The target is a carrier domain-containing protein from Gemmatimonadota.

Target sequence: MSGAHVVLSRAALLSELLAWLNQRFAPDGPSIRADTPLFASGLLDSLRILELIAWTERAIGREIPDAAIRMDNFATPARIAELFATEDRHALR

Starting nanobody, numbered sequentially: QVQLQESGGGLVQAGGSLRLSCAASGNIHIIRLVGWYRQAPGKEREFVAAIYRRTFTIYADSVKGRFTISRDNAKNTVYLQMNSLKPEDTAVYYCASGFGDYWGQGTQVTVSS

Folding the sequences together gives this model.
């Protein structure tokens, strides 16, 4: 089930992303939420987008297409999860 | 694991050029992200430039237009081409990977006026 391809629902990707962001960038407690503006709020500086892309690709087990690598697609944790998760629309019967 | 080795530092006159190299080995997913940082005496280490995969690059404002980061995947080596050097660029330059978890030993760049 967990081979080279990682299949994450939106909720699972969002949960893992929030845990990672809070561990790395919120040392005083988990202040980063699904709708927290990551760059517009000044929480992450612009060099951190490369880290965020790299983390996201490892979490989803695939490369993000070049056309999808834009600042607005990484603006909030919810947006990242919405755009890059594999939706489990065909859950096992 | 990851190992990083810088080379190419030295003494150069203002207006000159140097090319730094960072030879990387180890976990391929970690060495896809390589950054250059620098630290001048008495100052905090600061970001210079980074490259992810083949083409995604970011530069500090202070070096845009003067420095170019690039990668040779066949040699697993990242380069920092530094043109139009200024005395303010004098620092120890470090390459780093793994989001700052892996660092080289540093190479000195000295720009004389």

All structures and binding effects described here are computed, not measured.

## Trial 1

Q: Binder A50 grazes target L50, and binder F56 rests on target D66 and I69. What does A50V/F56L do?

A: It is predicted to be tolerated, with little change, so the starting design remains the template for further mutations. V50 reaches target L47 and L56 meets target L50, so new hydrophobic contacts may offset those lost.

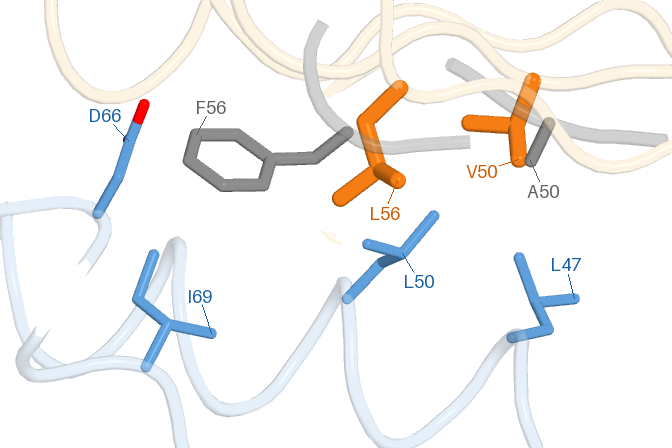
A50V/F56L near target L47, L50, D66 and I69, with old side chains gray, new ones orange and target residues blue. These views use one predicted model apiece and draw its polar contacts as dashes; the text follows the consensus of the predictions, so the two can differ.

## Trial 2

Q: Binder R53 forms salt bridges with target E57, E63 and D66, while binder F99 in CDR3 lies against target E51 and A54. How does R53P/F99P fare?

A: It underperforms in silico, and no reliable binding mode emerges. The prolines remove a positive charge and an aromatic ring, and may also distort the loops.

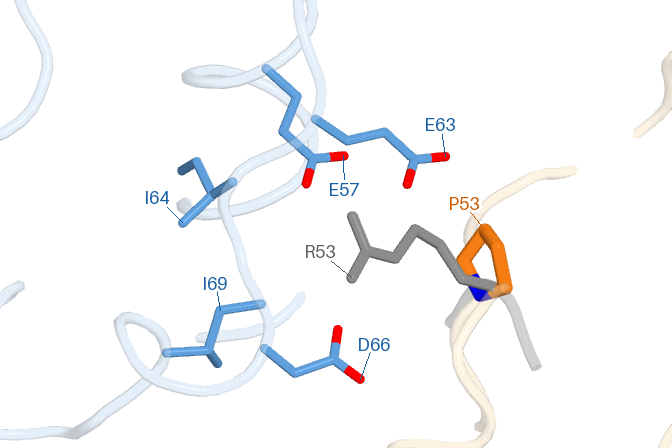
R53P overlaid on the template's pose, near target E57, E63 and D66.

## Trial 3

Q: Binder Y52 in CDR2 covers target L50, I53, A54 and E57, hydrogen-bonding to E57. What if it changes together with F99, in Y52H/F99D?

A: The variant is a poorer predicted binder, with uncertain placement. Histidine may cover the helix less well, and aspartate could repel target E51.

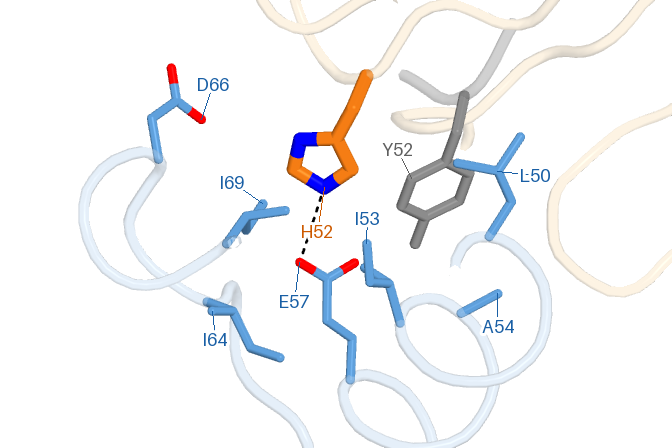
Y52H near target L50, I53, A54 and E57.

## Trial 4

Q: Binder R32 in CDR1 pairs with target E63, and binder I58 touches target L47 and L50. What follows from R32N/I58A?

A: It outperforms the template by a wide margin in silico and replaces it. N32 makes no lasting contact, A58 sits against target S46 and L50, and binder F99 gains target W20 and W55. Smaller side chains may let the nanobody settle differently, though neither mutation can be credited alone.

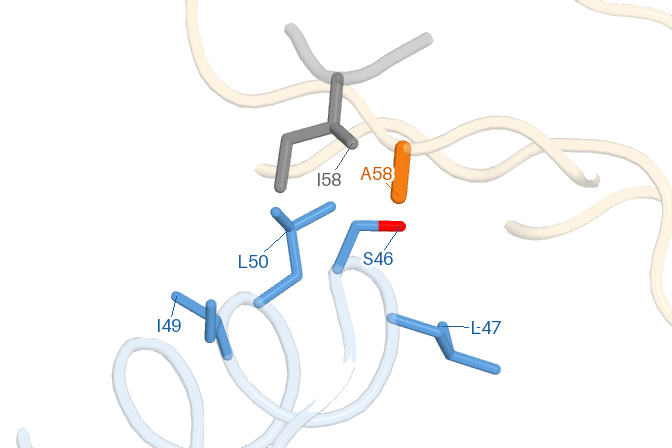
I58A near target S46, L47 and L50.

## Trial 5

Q: Binder N32 has no steady partner, whereas binder Y52 spans target L50, I53, A54 and E57. How does N32Y/Y52I compare?

A: Predicted binding is poorer. Y32 takes over target A54 and the hydrogen bond to E57, while I52 keeps only target I53. A tyrosine in CDR1 apparently does not compensate for the one lost from CDR2.

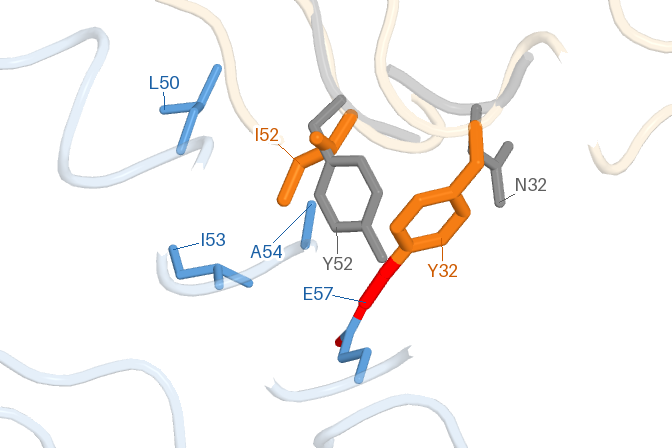
N32Y/Y52I near target L50, I53, A54 and E57.

## Trial 6

Q: Binder A58 contacts target S46 and L50, next to the patch under binder Y52. What is the effect of Y52V/A58T?

A: It is predicted to be severely damaging, leaving no dependable pose. Valine probably lacks tyrosine's reach across the helix, and threonine may crowd position 58.

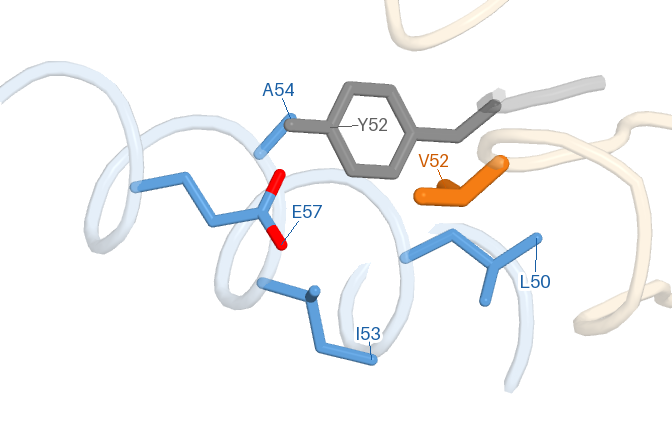
Y52V near target L50, I53, A54 and E57.

## Trial 7

Q: Binder Y52 lies across target L50, I53, A54 and E57, and binder F99 across target W20, E51, A54 and W55. What does Y52G/F99S do?

A: It underperforms badly in silico, and its position on the target is unresolved. Removing both rings probably strips away much of the buried surface.

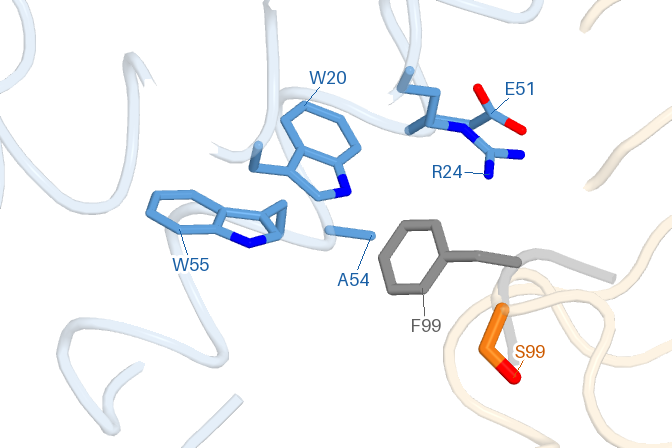
F99S overlaid on the template's pose, near target W20, E51, A54 and W55.

## Trial 8

Q: Binder L33 touches target E51 and A54, and binder R53 pairs with target E57, E63 and D66. How does L33E/R53I fare?

A: This is a much poorer predicted binder, without a convincing pose. Adding a negative charge and removing a positive one both seem ill suited to this acidic surface.

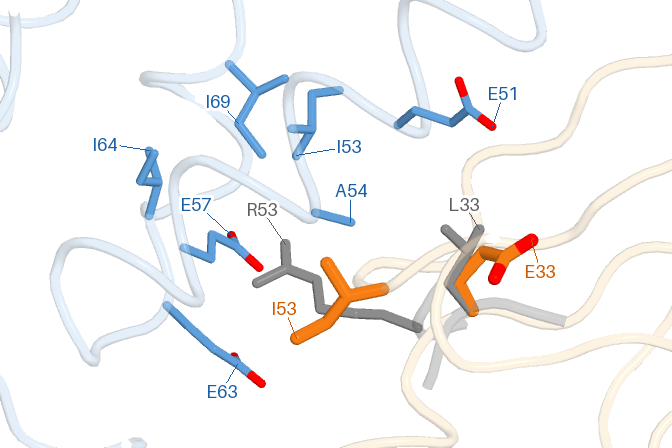
L33E/R53I overlaid on the template's pose, near target E51, A54, E57 and E63.

## Trial 9

Q: Binder I30 just brushes target R58, as binder I51 does target L50. What comes of I30W/I51Y?

A: The pair is predicted to be highly damaging. W30 reaches target G61, Y51 finds no steady partner, and binder F99 loses target E51. These contacts hardly explain so large a drop, though the added bulk might disturb the loops.

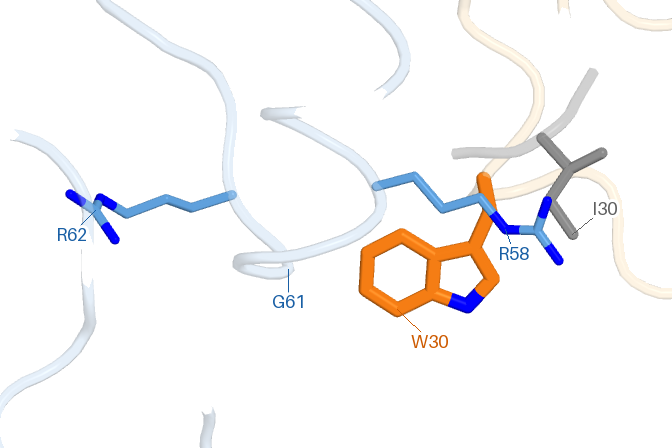
I30W near target R58, G61 and R62, with the template overlaid on the new pose.

## Trial 10

Q: Binder A50 lightly touches target L47 and L50, and binder F56 rests on target L50 and I69. What happens with A50K/F56V?

A: It strongly underperforms in silico and cannot be placed reliably. Valine at 50 and leucine at 56 were tolerated together earlier, so the trouble may be lysine's charge beside the target leucines, or valine's short reach at 56.

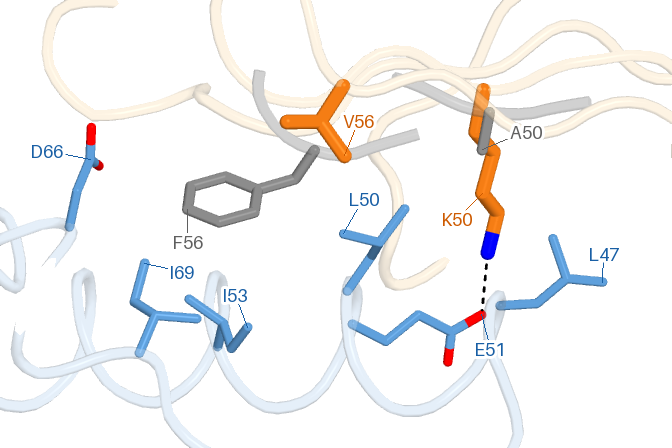
A50K/F56V near target L47, L50 and I69.

## Trial 11

Q: With binder I30 grazing target R58 and binder F56 against target L50 and I69, what does I30S/F56Y do?

A: The variant is a better predicted binder and becomes the template. Y56 keeps target I69 and hydrogen-bonds to target D66. S30 still only grazes target R58, but neighbouring binder H29 now settles on target R58 and G61. The new hydroxyl at 56, extra room in CDR1, or both could be responsible.

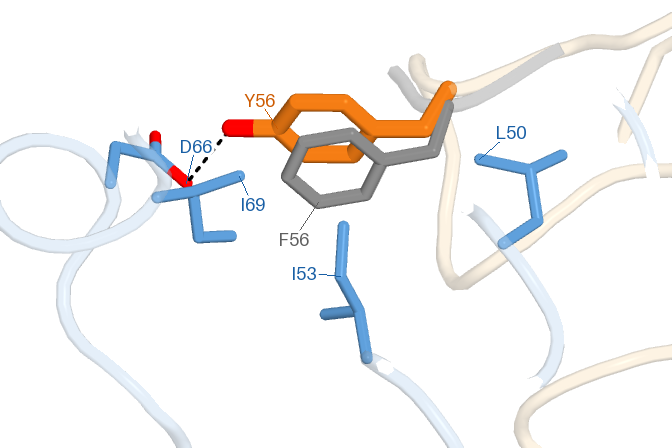
F56Y near target L50, D66 and I69.

## Trial 12

Q: Binder S30 makes slight contact with target R58, and binder N32 with target A54 and E57. How does S30G/N32Y compare?

A: It underperforms in silico. Neither new residue holds a contact, and binder H29 leaves target R58 and G61, which suggests that CDR1 is less well seated.

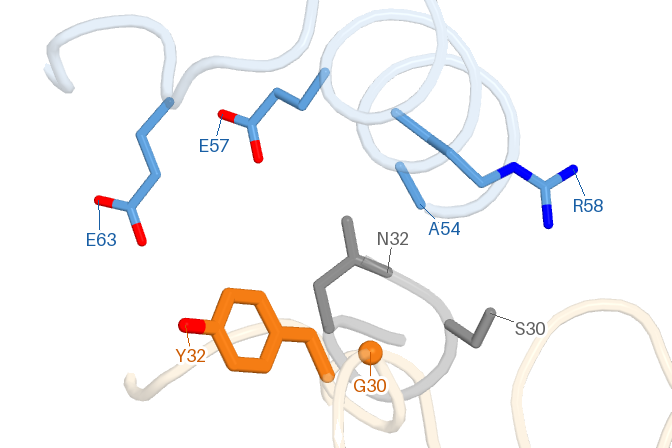
S30G/N32Y near target A54, E57 and R58.

## Trial 13

Q: Binder Y52 hydrogen-bonds to target E57, while binder R53 pairs with target E63 and D66 and bonds to the backbone of target I64. What about Y52I/R53F?

A: Predicted binding is far poorer, and no trustworthy pose appears. Two purely hydrophobic side chains cannot supply these polar interactions, which likely help anchor CDR2.

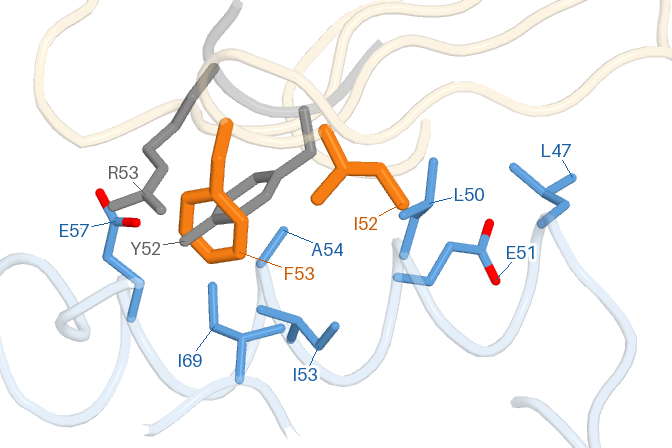
Y52I/R53F overlaid on the template's pose, near target L50, I53, A54 and E57.

## Trial 14

Q: Binder A58 meets target S46 and L50, and binder F99 contacts target W20, E51, A54, W55 and R58. What is the effect of A58G/F99H?

A: It is predicted to be very damaging. G58 barely reaches its partners, and H99 keeps only target A54 and R58. Glycine may be too small, and histidine too polar for the target's tryptophans.

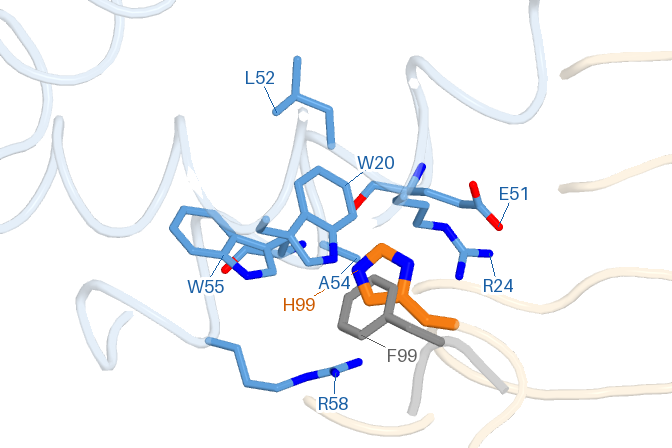
F99H near target W20, E51, A54, W55 and R58.

## Trial 15

Q: Binder Y52 covers target L50, I53, A54 and E57. Binder F99 reaches target W20 and W55, and its backbone bonds to target R24. How does Y52I/F99L fare?

A: It is a far poorer predicted binder. L99 keeps phenylalanine's packing partners but loses the bond to target R24, while I52 loses target L50 and E57. Aliphatic side chains seem inadequate at one or both positions.

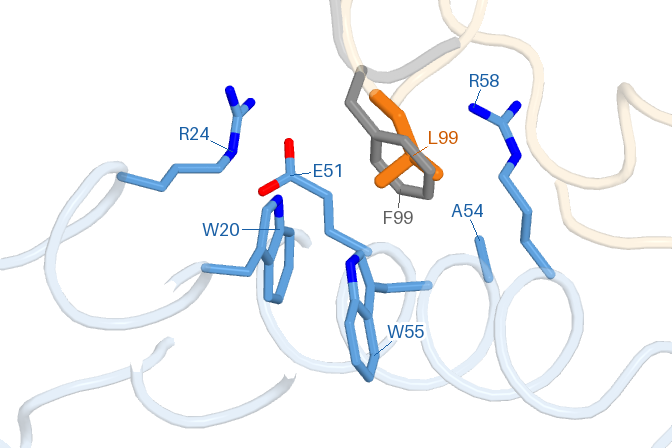
F99L near target W20, R24, A54 and W55.

## Trial 16

Q: Binder N32 skims target A54 and E57, and binder R54 has no regular partner. What follows from N32Y/R54S?

A: The variant underperforms in silico. Neither new side chain engages the target, and binder H29 loses target G61. The contacts explain little, though removing a positive charge may weaken attraction to the acidic surface.

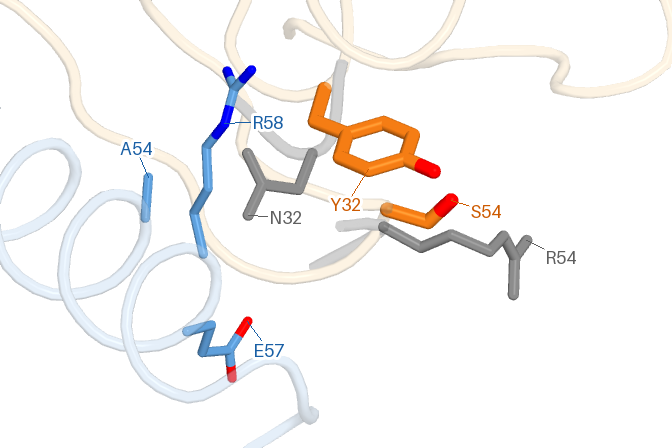
N32Y/R54S near target A54, E57 and R58.

## Trial 17

Q: Binder N32 lies at the edge of target A54 and E57, both of which binder Y52 contacts fully. What does N32Y/Y52I do in this template?

A: It underperforms heavily in silico. As in trial 5, Y32 takes over target A54 and E57, while I52 now holds target L50 and I53. Binder H29 loses target R58 and G61, so this template may have more to lose when CDR1 changes.

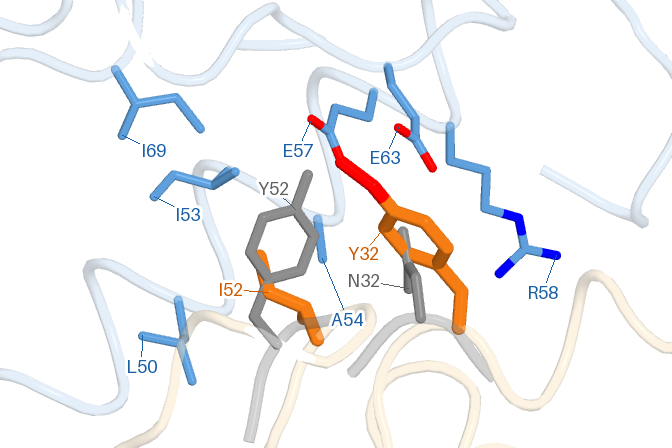
N32Y/Y52I near target L50, I53, A54 and E57.

## Trial 18

Q: Binder R53 engages target E63, D66 and the I64 backbone, and binder Y59 grazes target S46. How does R53K/Y59F compare?

A: The pair is predicted to be tolerated, scarcely differing from the template, which is kept. K53 reproduces arginine's contacts, and F59 makes no steady ones. Position 53 appears to need a long, positive side chain rather than arginine specifically.

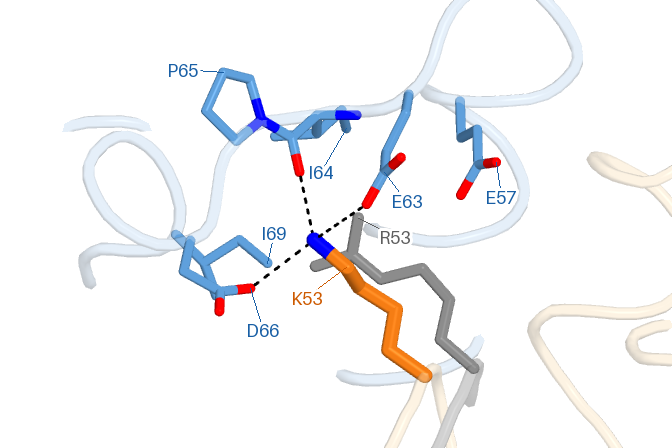
R53K near target E63, I64 and D66.

## What this target wants

The best design comes from trial 11. It carries I30S/R32N/F56Y/I58A and is a far better predicted binder than the starting nanobody.

Final sequence: QVQLQESGGGLVQAGGSLRLSCAASGNIHSINLVGWYRQAPGKEREFVAAIYRRTYTAYADSVKGRFTISRDNAKNTVYLQMNSLKPEDTAVYYCASGFGDYWGQGTQVTVSS

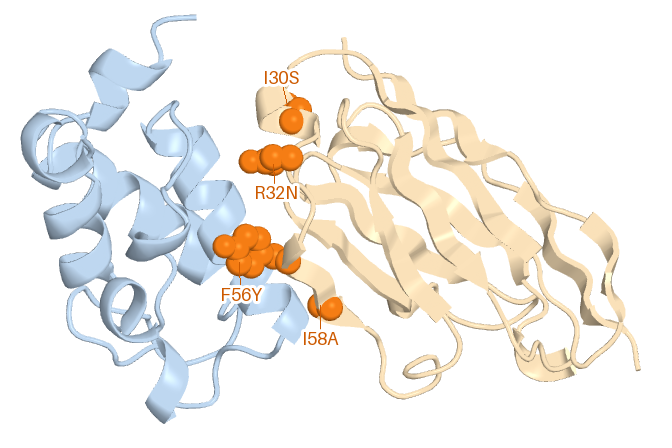
The final complex, with the target pale blue, the binder pale orange and the mutated side chains as orange spheres.

The predictions favor two aromatic anchors on the binder: Y52 across target L50, I53, A54 and E57, and F99 against target W20, W55 and their neighbours. They also favor arginine or lysine at binder position 53, facing target E63 and D66, and tyrosine at 56, bonding to target D66. Binder L33 and framework F47 add hydrophobic contact, and binder H29 rests on target R58 and G61. The preferred design has small residues at binder positions 30, 32 and 58, although variants with glycine at 30 or 58 fare worse.

The predictions argue against replacing either anchor, removing the charge at 53, adding acidic residues near target E51, placing lysine beside target L47 and L50, or putting large rings at binder positions 30, 32 or 51. Because every trial pairs two mutations, these preferences for individual positions remain inferences.